User: The target is a bacterial DUF2283 domain-containing protein.

Target sequence: MEIVYSVLQGIKNLLKFPRTQMWLDYDTEADVLYLHFEKEPHTTHSDMRDDGIILDYNEDRLVGITTLEASQR

Starting nanobody, numbered sequentially: QVQLVESGGGLVQAGGSLRLSCAASGSDIDEFLFGWYRQAPGKQRELVAVIADDPFTYYADSVEGRSTISSDNAKNTVYLQLSSLKPEDTAVYYCNALPSPWGNPNGHKHYWGQGTQVTVSS

A model of the two together, with the target as the first chain:
């Protein structure tokens, strides 16, 4: 029950992504959430923001987002 | 295979300062995101600070303004300077290396040190 409600609260925001497939991997020990927009992303560089969000790029294509302190968001 | 060894912990009075060190071996520190985490007895492990190669730093709210993370690539070492210490900062402090997520989409192997105890007395 709690999980279903949580999904419903986030669906509108998930649908804003221009991608139909996403992969999530949550590291519970480090509290880091890895979001990939490709099954096997290849990253050439990352843009590290001061708010703890890391944007992973293959050249100019965003291929992933890494979130530090994911549970605190 | 990366090995991390923390040092610099100890007993300090409230208001004091300590510098923690994390010496890395087996790989260069510029290949990872390095973090300092802490865990008080009976509490969840929590982030303190993160440093990346591109002088990016990130601090958890609980320590912002009271800590500075830095690195010395020549010594392959990451530091955490703690200041204005409070009794609630008492914890085991762990150094962590996150392997590059950009090169391994299916797995995230972590490297953790054994920890160094920081005890802040009132």
């Amino acid at each position: 029950m709690e999980i279903v409600y949580s999904v419903l609260q986030g669906i509108k925001n998930l649908l804003k992504f221009p991608r139909t497939q996403m992969w999530l991997d949550y590291d519970t020990e480090a509290d880091v959430l890895y979001l990939h927009f490709e099954k096997e992303p290849h990253t050439t560089h990352s843009d590290m923001r001061d708010d703890g969000i890391i944007l992973d790029y293959n050249e100019d294509r965003l291929v992933g987002i890494t979130t530090l302190e994911a549970s605190q968001r | 295979q990366v090995q991390l060894v923390e040092s610099g912990g100890g007993l300090v009075q409230a208001g004091g300062s300590l510098r923690l060190s994390c010496a890395a071996s087996g790989s260069d520190i510029d290949e990872f995101l390095f973090g300092w985490y802490r865990q008080a007895p009976g509490k969840q492990r929590e982030l303190v600070a993160v440093i990346a190669d591109d002088p990016f730093t990130y601090y958890a709210d609980s320590v912002e303004g009271r800590s500075t993370i830095s690195s010395d690539n020549a010594k392959n070492t990451v530091y955490l300077q703690l200041s204005s210490l409070k009794p609630e900062d008492t914890a085991v402090y762990y150094c962590n290396a996150l392997p590059s997520p950009w090169g391994n989409p299916n797995g995230h192997k972590h490297y953790w040190g054994q920890g160094t105890q920081v005890t802040v007395s009132s």

Advisor: All structures and binding effects here are computed predictions, not experimental findings.

User: The first candidate is Y58F/S100R. Nanobody Y58, in CDR2, touches target D51, G52 and L68 and hydrogen-bonds to E69; S100, in CDR3, has no steady partner. Is it worth pursuing?

Advisor: Yes, it is predicted to bind better and becomes the baseline. F58 loses the hydrogen bond but adds target M48 and D50, while R100 reaches target T43. Either mutation could be responsible.

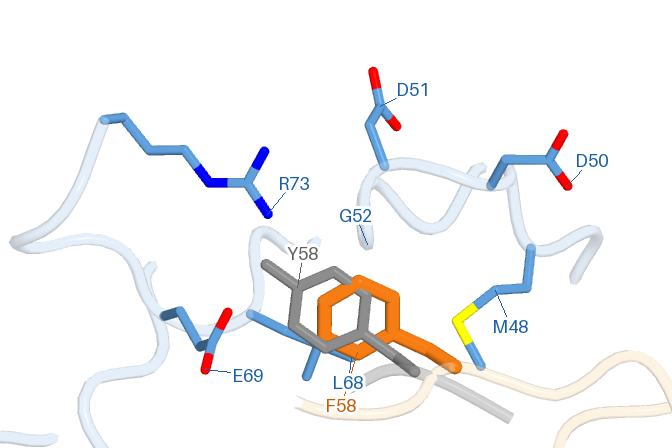
Y58F beside target M48, L68 and E69, with the old side chain gray, the new orange and target residues blue. Here and below, any dashes link polar atoms that lie close in one sampled model; the text counts only contacts that most of the models share.

User: How would you classify V50Y/P101L? V50, in CDR2, contacts target M48 and L68; P101, in CDR3, touches target P41 and D56, and its backbone hydrogen-bonds to T43.

Advisor: Affinity-reducing, by prediction. Y50 keeps only L68, and L101 merely grazes T43. Proline's rigidity may hold the loop in place for those bonds.

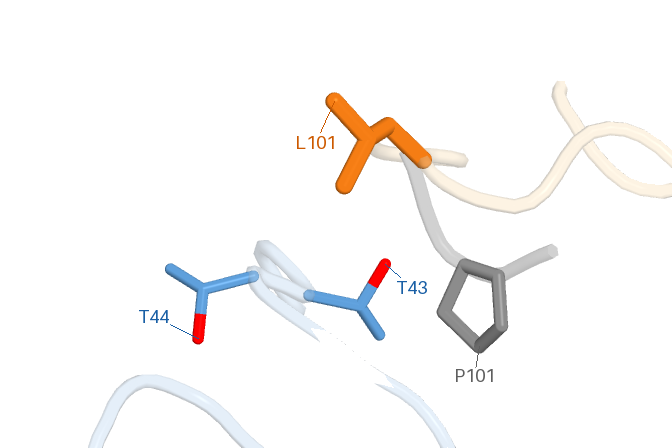
P101L near target T43 and T44, with the old binder overlaid on the new pose.

User: Does F56S/H108L affect binding? F56, in CDR2, brushes target M48; H108, in CDR3, hydrogen-bonds to target D25 and touches Y34.

Advisor: It seems to: predicted binding improves, making this the baseline. S56 still brushes M48. L108 gives up the bond but lies against target D25, Y34 and H36, whose rings may suit a nonpolar neighbor.

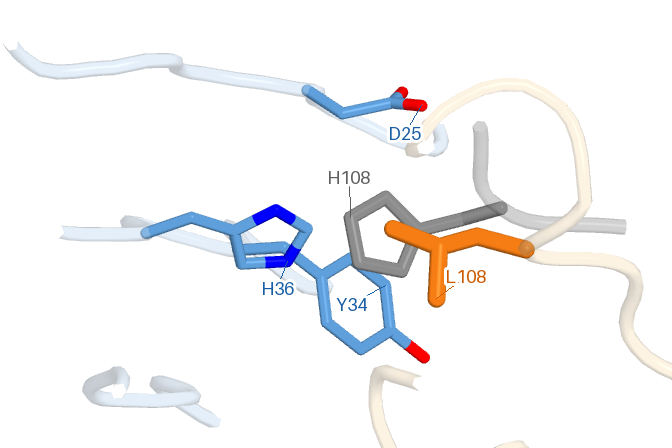
H108L beside target D25, Y34 and H36.

User: Is D54E/F58Y worth pursuing? D54, in CDR2, sits near the like-charged target D47; F58 covers the target patch around M48 and L68.

Advisor: Not for binding, which is predicted to stay about level. E54 skims target H45, Y58 regains its bond to E69, and nanobody D53 bonds to the target S46 backbone. These contacts don't explain the lack of gain.

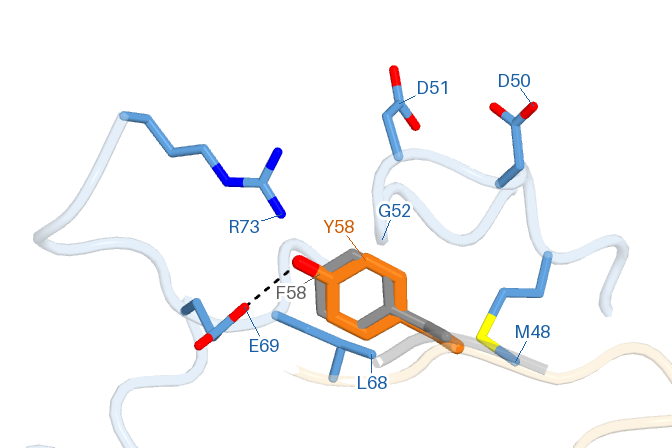
F58Y beside target M48, L68 and E69.

User: Classify A52N/D54E. A52, in CDR2, rests on target M48, and D54 neighbors target D47.

Advisor: Neutral in the predictions. N52 keeps the M48 contact and E54 remains close to D47, so the repulsion probably persists.

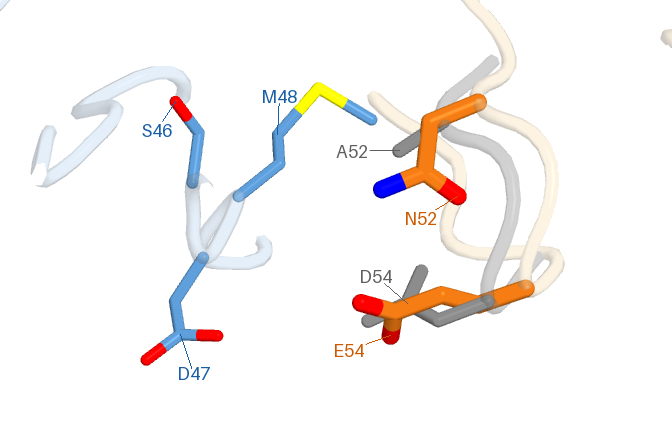
A52N/D54E near target S46, D47 and M48.

User: Does T57S/L98P matter? T57, in CDR2, grazes target M48; L98, in CDR3, lightly touches target V32, Y34 and L68.

Advisor: Apparently: modelled binding weakens. S57 still grazes M48, P98 brushes only Y34, and framework R45 loses its salt bridge to target E29. Proline may distort the base of CDR3.

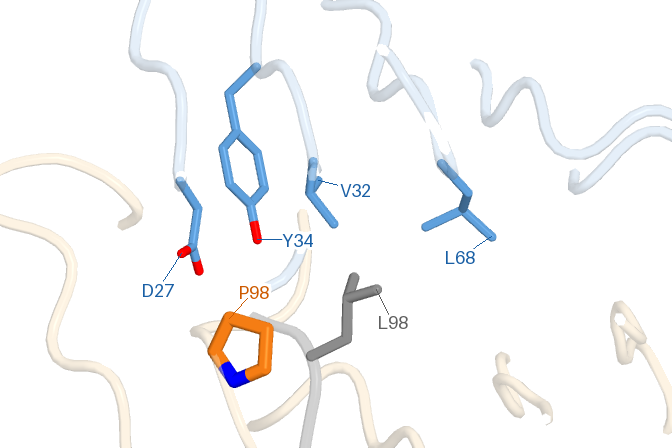
L98P near target V32, Y34 and L68.

User: Is F58Y/L108R worth taking further? F58 covers the target's M48 patch; L108 touches target D25, Y34 and H36.

Advisor: Not for binding; the prediction is about the same. Y58 hydrogen-bonds to target E69, and R108 forms a salt bridge with D25. Losing leucine's packing may offset these gains.

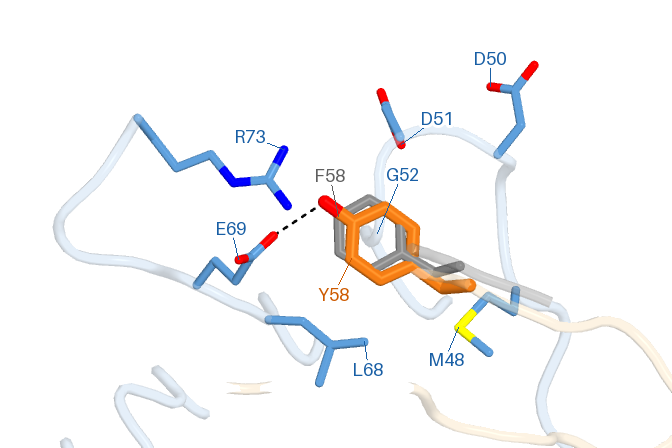
F58Y among target M48, D50, L68 and E69.

User: How does A52N/F58Y classify? Both A52 and F58 lean on target M48.

Advisor: As affinity-enhancing in the predictions, so it becomes the baseline. Both positions keep their packing and add hydrogen bonds, N52 to the target S46 backbone and Y58 to target E69. Neither mutation brings a gain alongside D54E, so they may need each other, or D54E may mask their benefit.

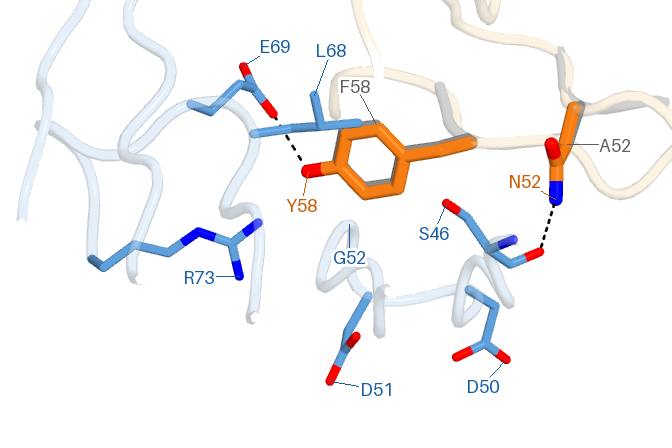
A52N/F58Y beside target S46, L68 and E69.

User: Tell me whether F32Y/N104E affects binding. Neither F32, in CDR1, nor N104, in CDR3, steadily touches the target.

Advisor: It isn't predicted to. The replacements also lack steady partners, which probably explains it.

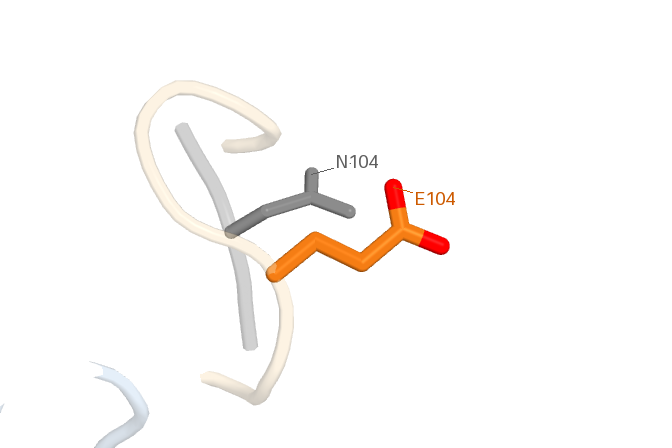
N104E, with no target residue close enough to draw.

User: Is D28S/D54E worth pursuing? D28, in CDR1, has no lasting contact; D54 remains near target D47.

Advisor: No, it is expected to bind worse. Neither new residue engages the target, and nanobody N52 and R45 lose their bonds to target S46 and E29. That may outweigh any relief from repulsion.

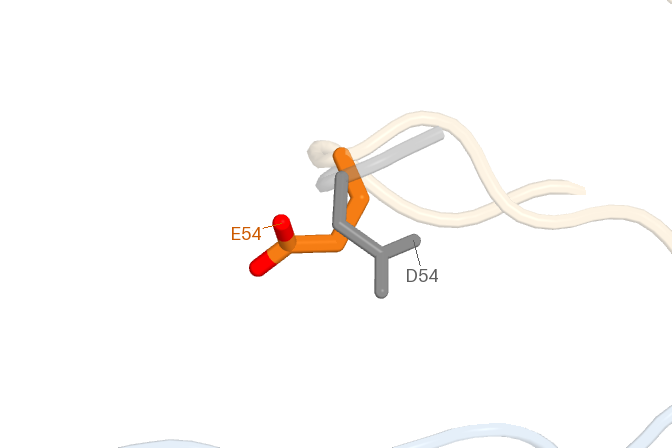
D54E, with no target residue within drawing range.

User: Classify F32Y/H110S. F32 has no steady partner; H110, in CDR3, touches target D27, A30 and V32 and hydrogen-bonds to Y34.

Advisor: Neutral, as computed. Y32 stays unengaged, while S110 bonds to D27 through both backbone and side chain, perhaps compensating for the lost ring.

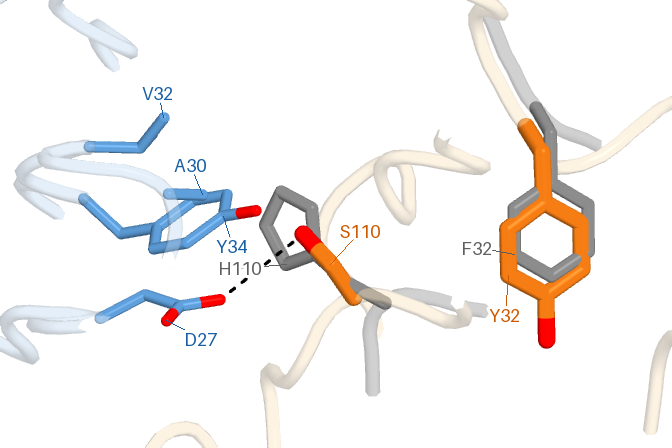
F32Y/H110S with target D27, A30, V32 and Y34.

User: Does P99F/L108H change binding? P99, in CDR3, skims target Y34; L108 rests against target D25 and Y34.

Advisor: It seems to: predicted binding weakens. H108 hydrogen-bonds to target D25 and H36, but F99 finds no partner and nanobody P101 loses its backbone-to-backbone bond with target T43. Removing P99 may loosen the loop.

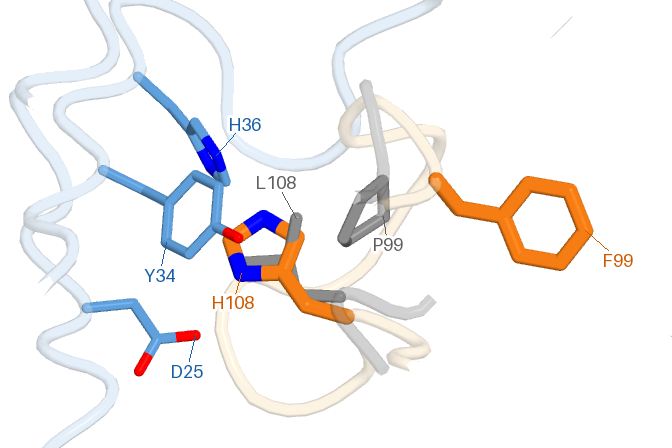
P99F/L108H near target D25, Y34 and H36.

User: Is S56A/L108F worth keeping? S56 grazes target M48, and L108 contacts target D25 and Y34.

Advisor: No, modelled binding is worse. A56 settles against M48 and F108 adds target H36, but nanobody N52 loses its bond to target S46, and R100 its packing against target T43. The bulkier ring may shift the binder.

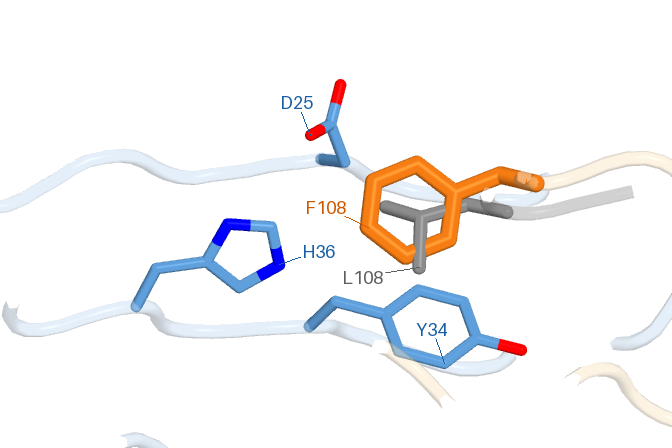
L108F beside target D25, Y34 and H36.

User: Classify R100T/G103S, both in CDR3. R100 touches target T43 and hydrogen-bonds to S46; G103 bonds backbone to backbone with target P41.

Advisor: Predicted to be affinity-reducing. Neither replacement holds a contact, and nanobody P101 slips off P41. Threonine probably lacks the reach, and serine may disfavor a turn that glycine allows.

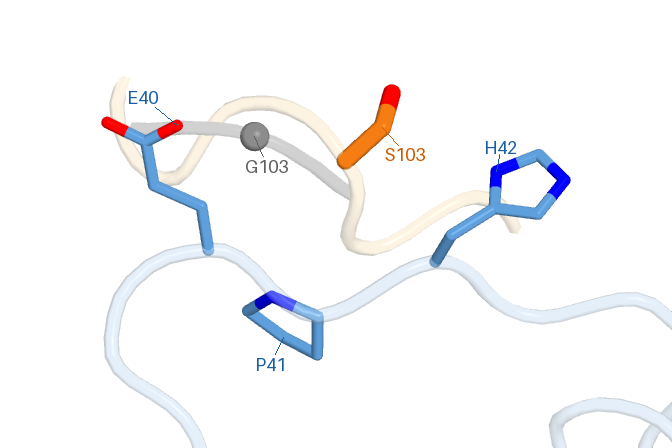
G103S near target E40, P41 and H42.

User: Does Y58L/L108V affect binding? Y58 spans target M48, D50, D51, G52, L68 and E69; L108 meets target D25 and Y34.

Advisor: It appears to: predicted binding weakens greatly. L58 retains only M48 and D50, and V108 has no steady contact. Both side chains seem too small for their patches, though their effects can't be separated.

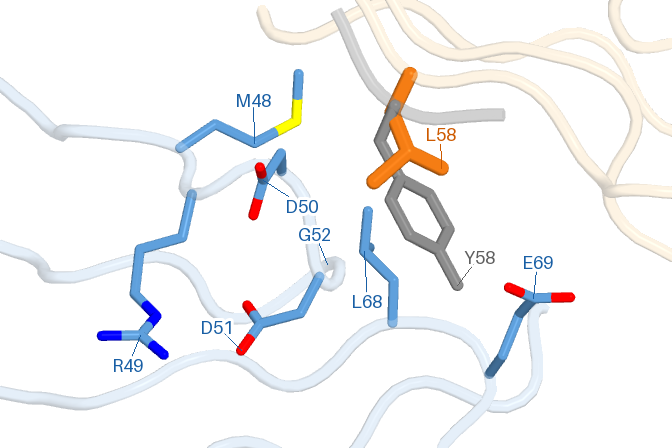
Y58L beside target M48, D50, L68 and E69.

User: Is N52S/R100K worth pursuing? N52 and R100 both hydrogen-bond to target S46, and touch target M48 and T43 respectively.

Advisor: No, computed binding is worse. S52 only brushes M48, and K100 has no steady partner. Serine is probably too short, and lysine's charge may not replace arginine's broad hydrogen-bonding tip.

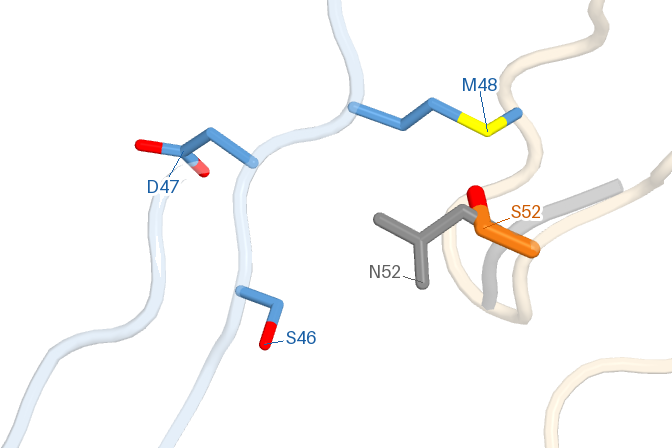
N52S near target S46, D47 and M48.

User: Which design is best overall, and what does this target want?

Advisor: The best carries A52N/F56S/S100R/H108L, with Y58 restored. It is predicted to bind far better than the start, with moderate confidence in the modelled interface.

Final sequence: QVQLVESGGGLVQAGGSLRLSCAASGSDIDEFLFGWYRQAPGKQRELVAVINDDPSTYYADSVEGRSTISSDNAKNTVYLQLSSLKPEDTAVYYCNALPRPWGNPNGLKHYWGQGTQVTVSS

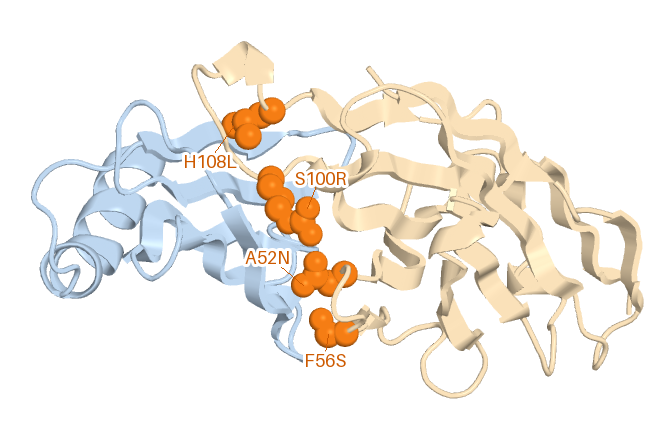
The final complex, with the target pale blue, the binder pale orange and side chains that differ from the start as orange spheres.

Because the mutations come in pairs, individual preferences are inferences. In CDR2, the predictions favor an aromatic ring at 58 over target M48 and L68, particularly tyrosine bonding to target E69 alongside N52 bonding to the target S46 backbone. In CDR3, they favor R100 reaching target T43 and S46, P101 and G103 pairing with the target backbone, and L108 against target Y34. Framework Y37, R45 and W112 hold the target's E29–A30 loop.

The predictions tolerate F32Y, N104E and H110S. They disfavor candidates that add or remove CDR3 prolines, replace R100, put phenylalanine at 108, or shrink 58 and 108 together, and no candidate with D54E gains anything.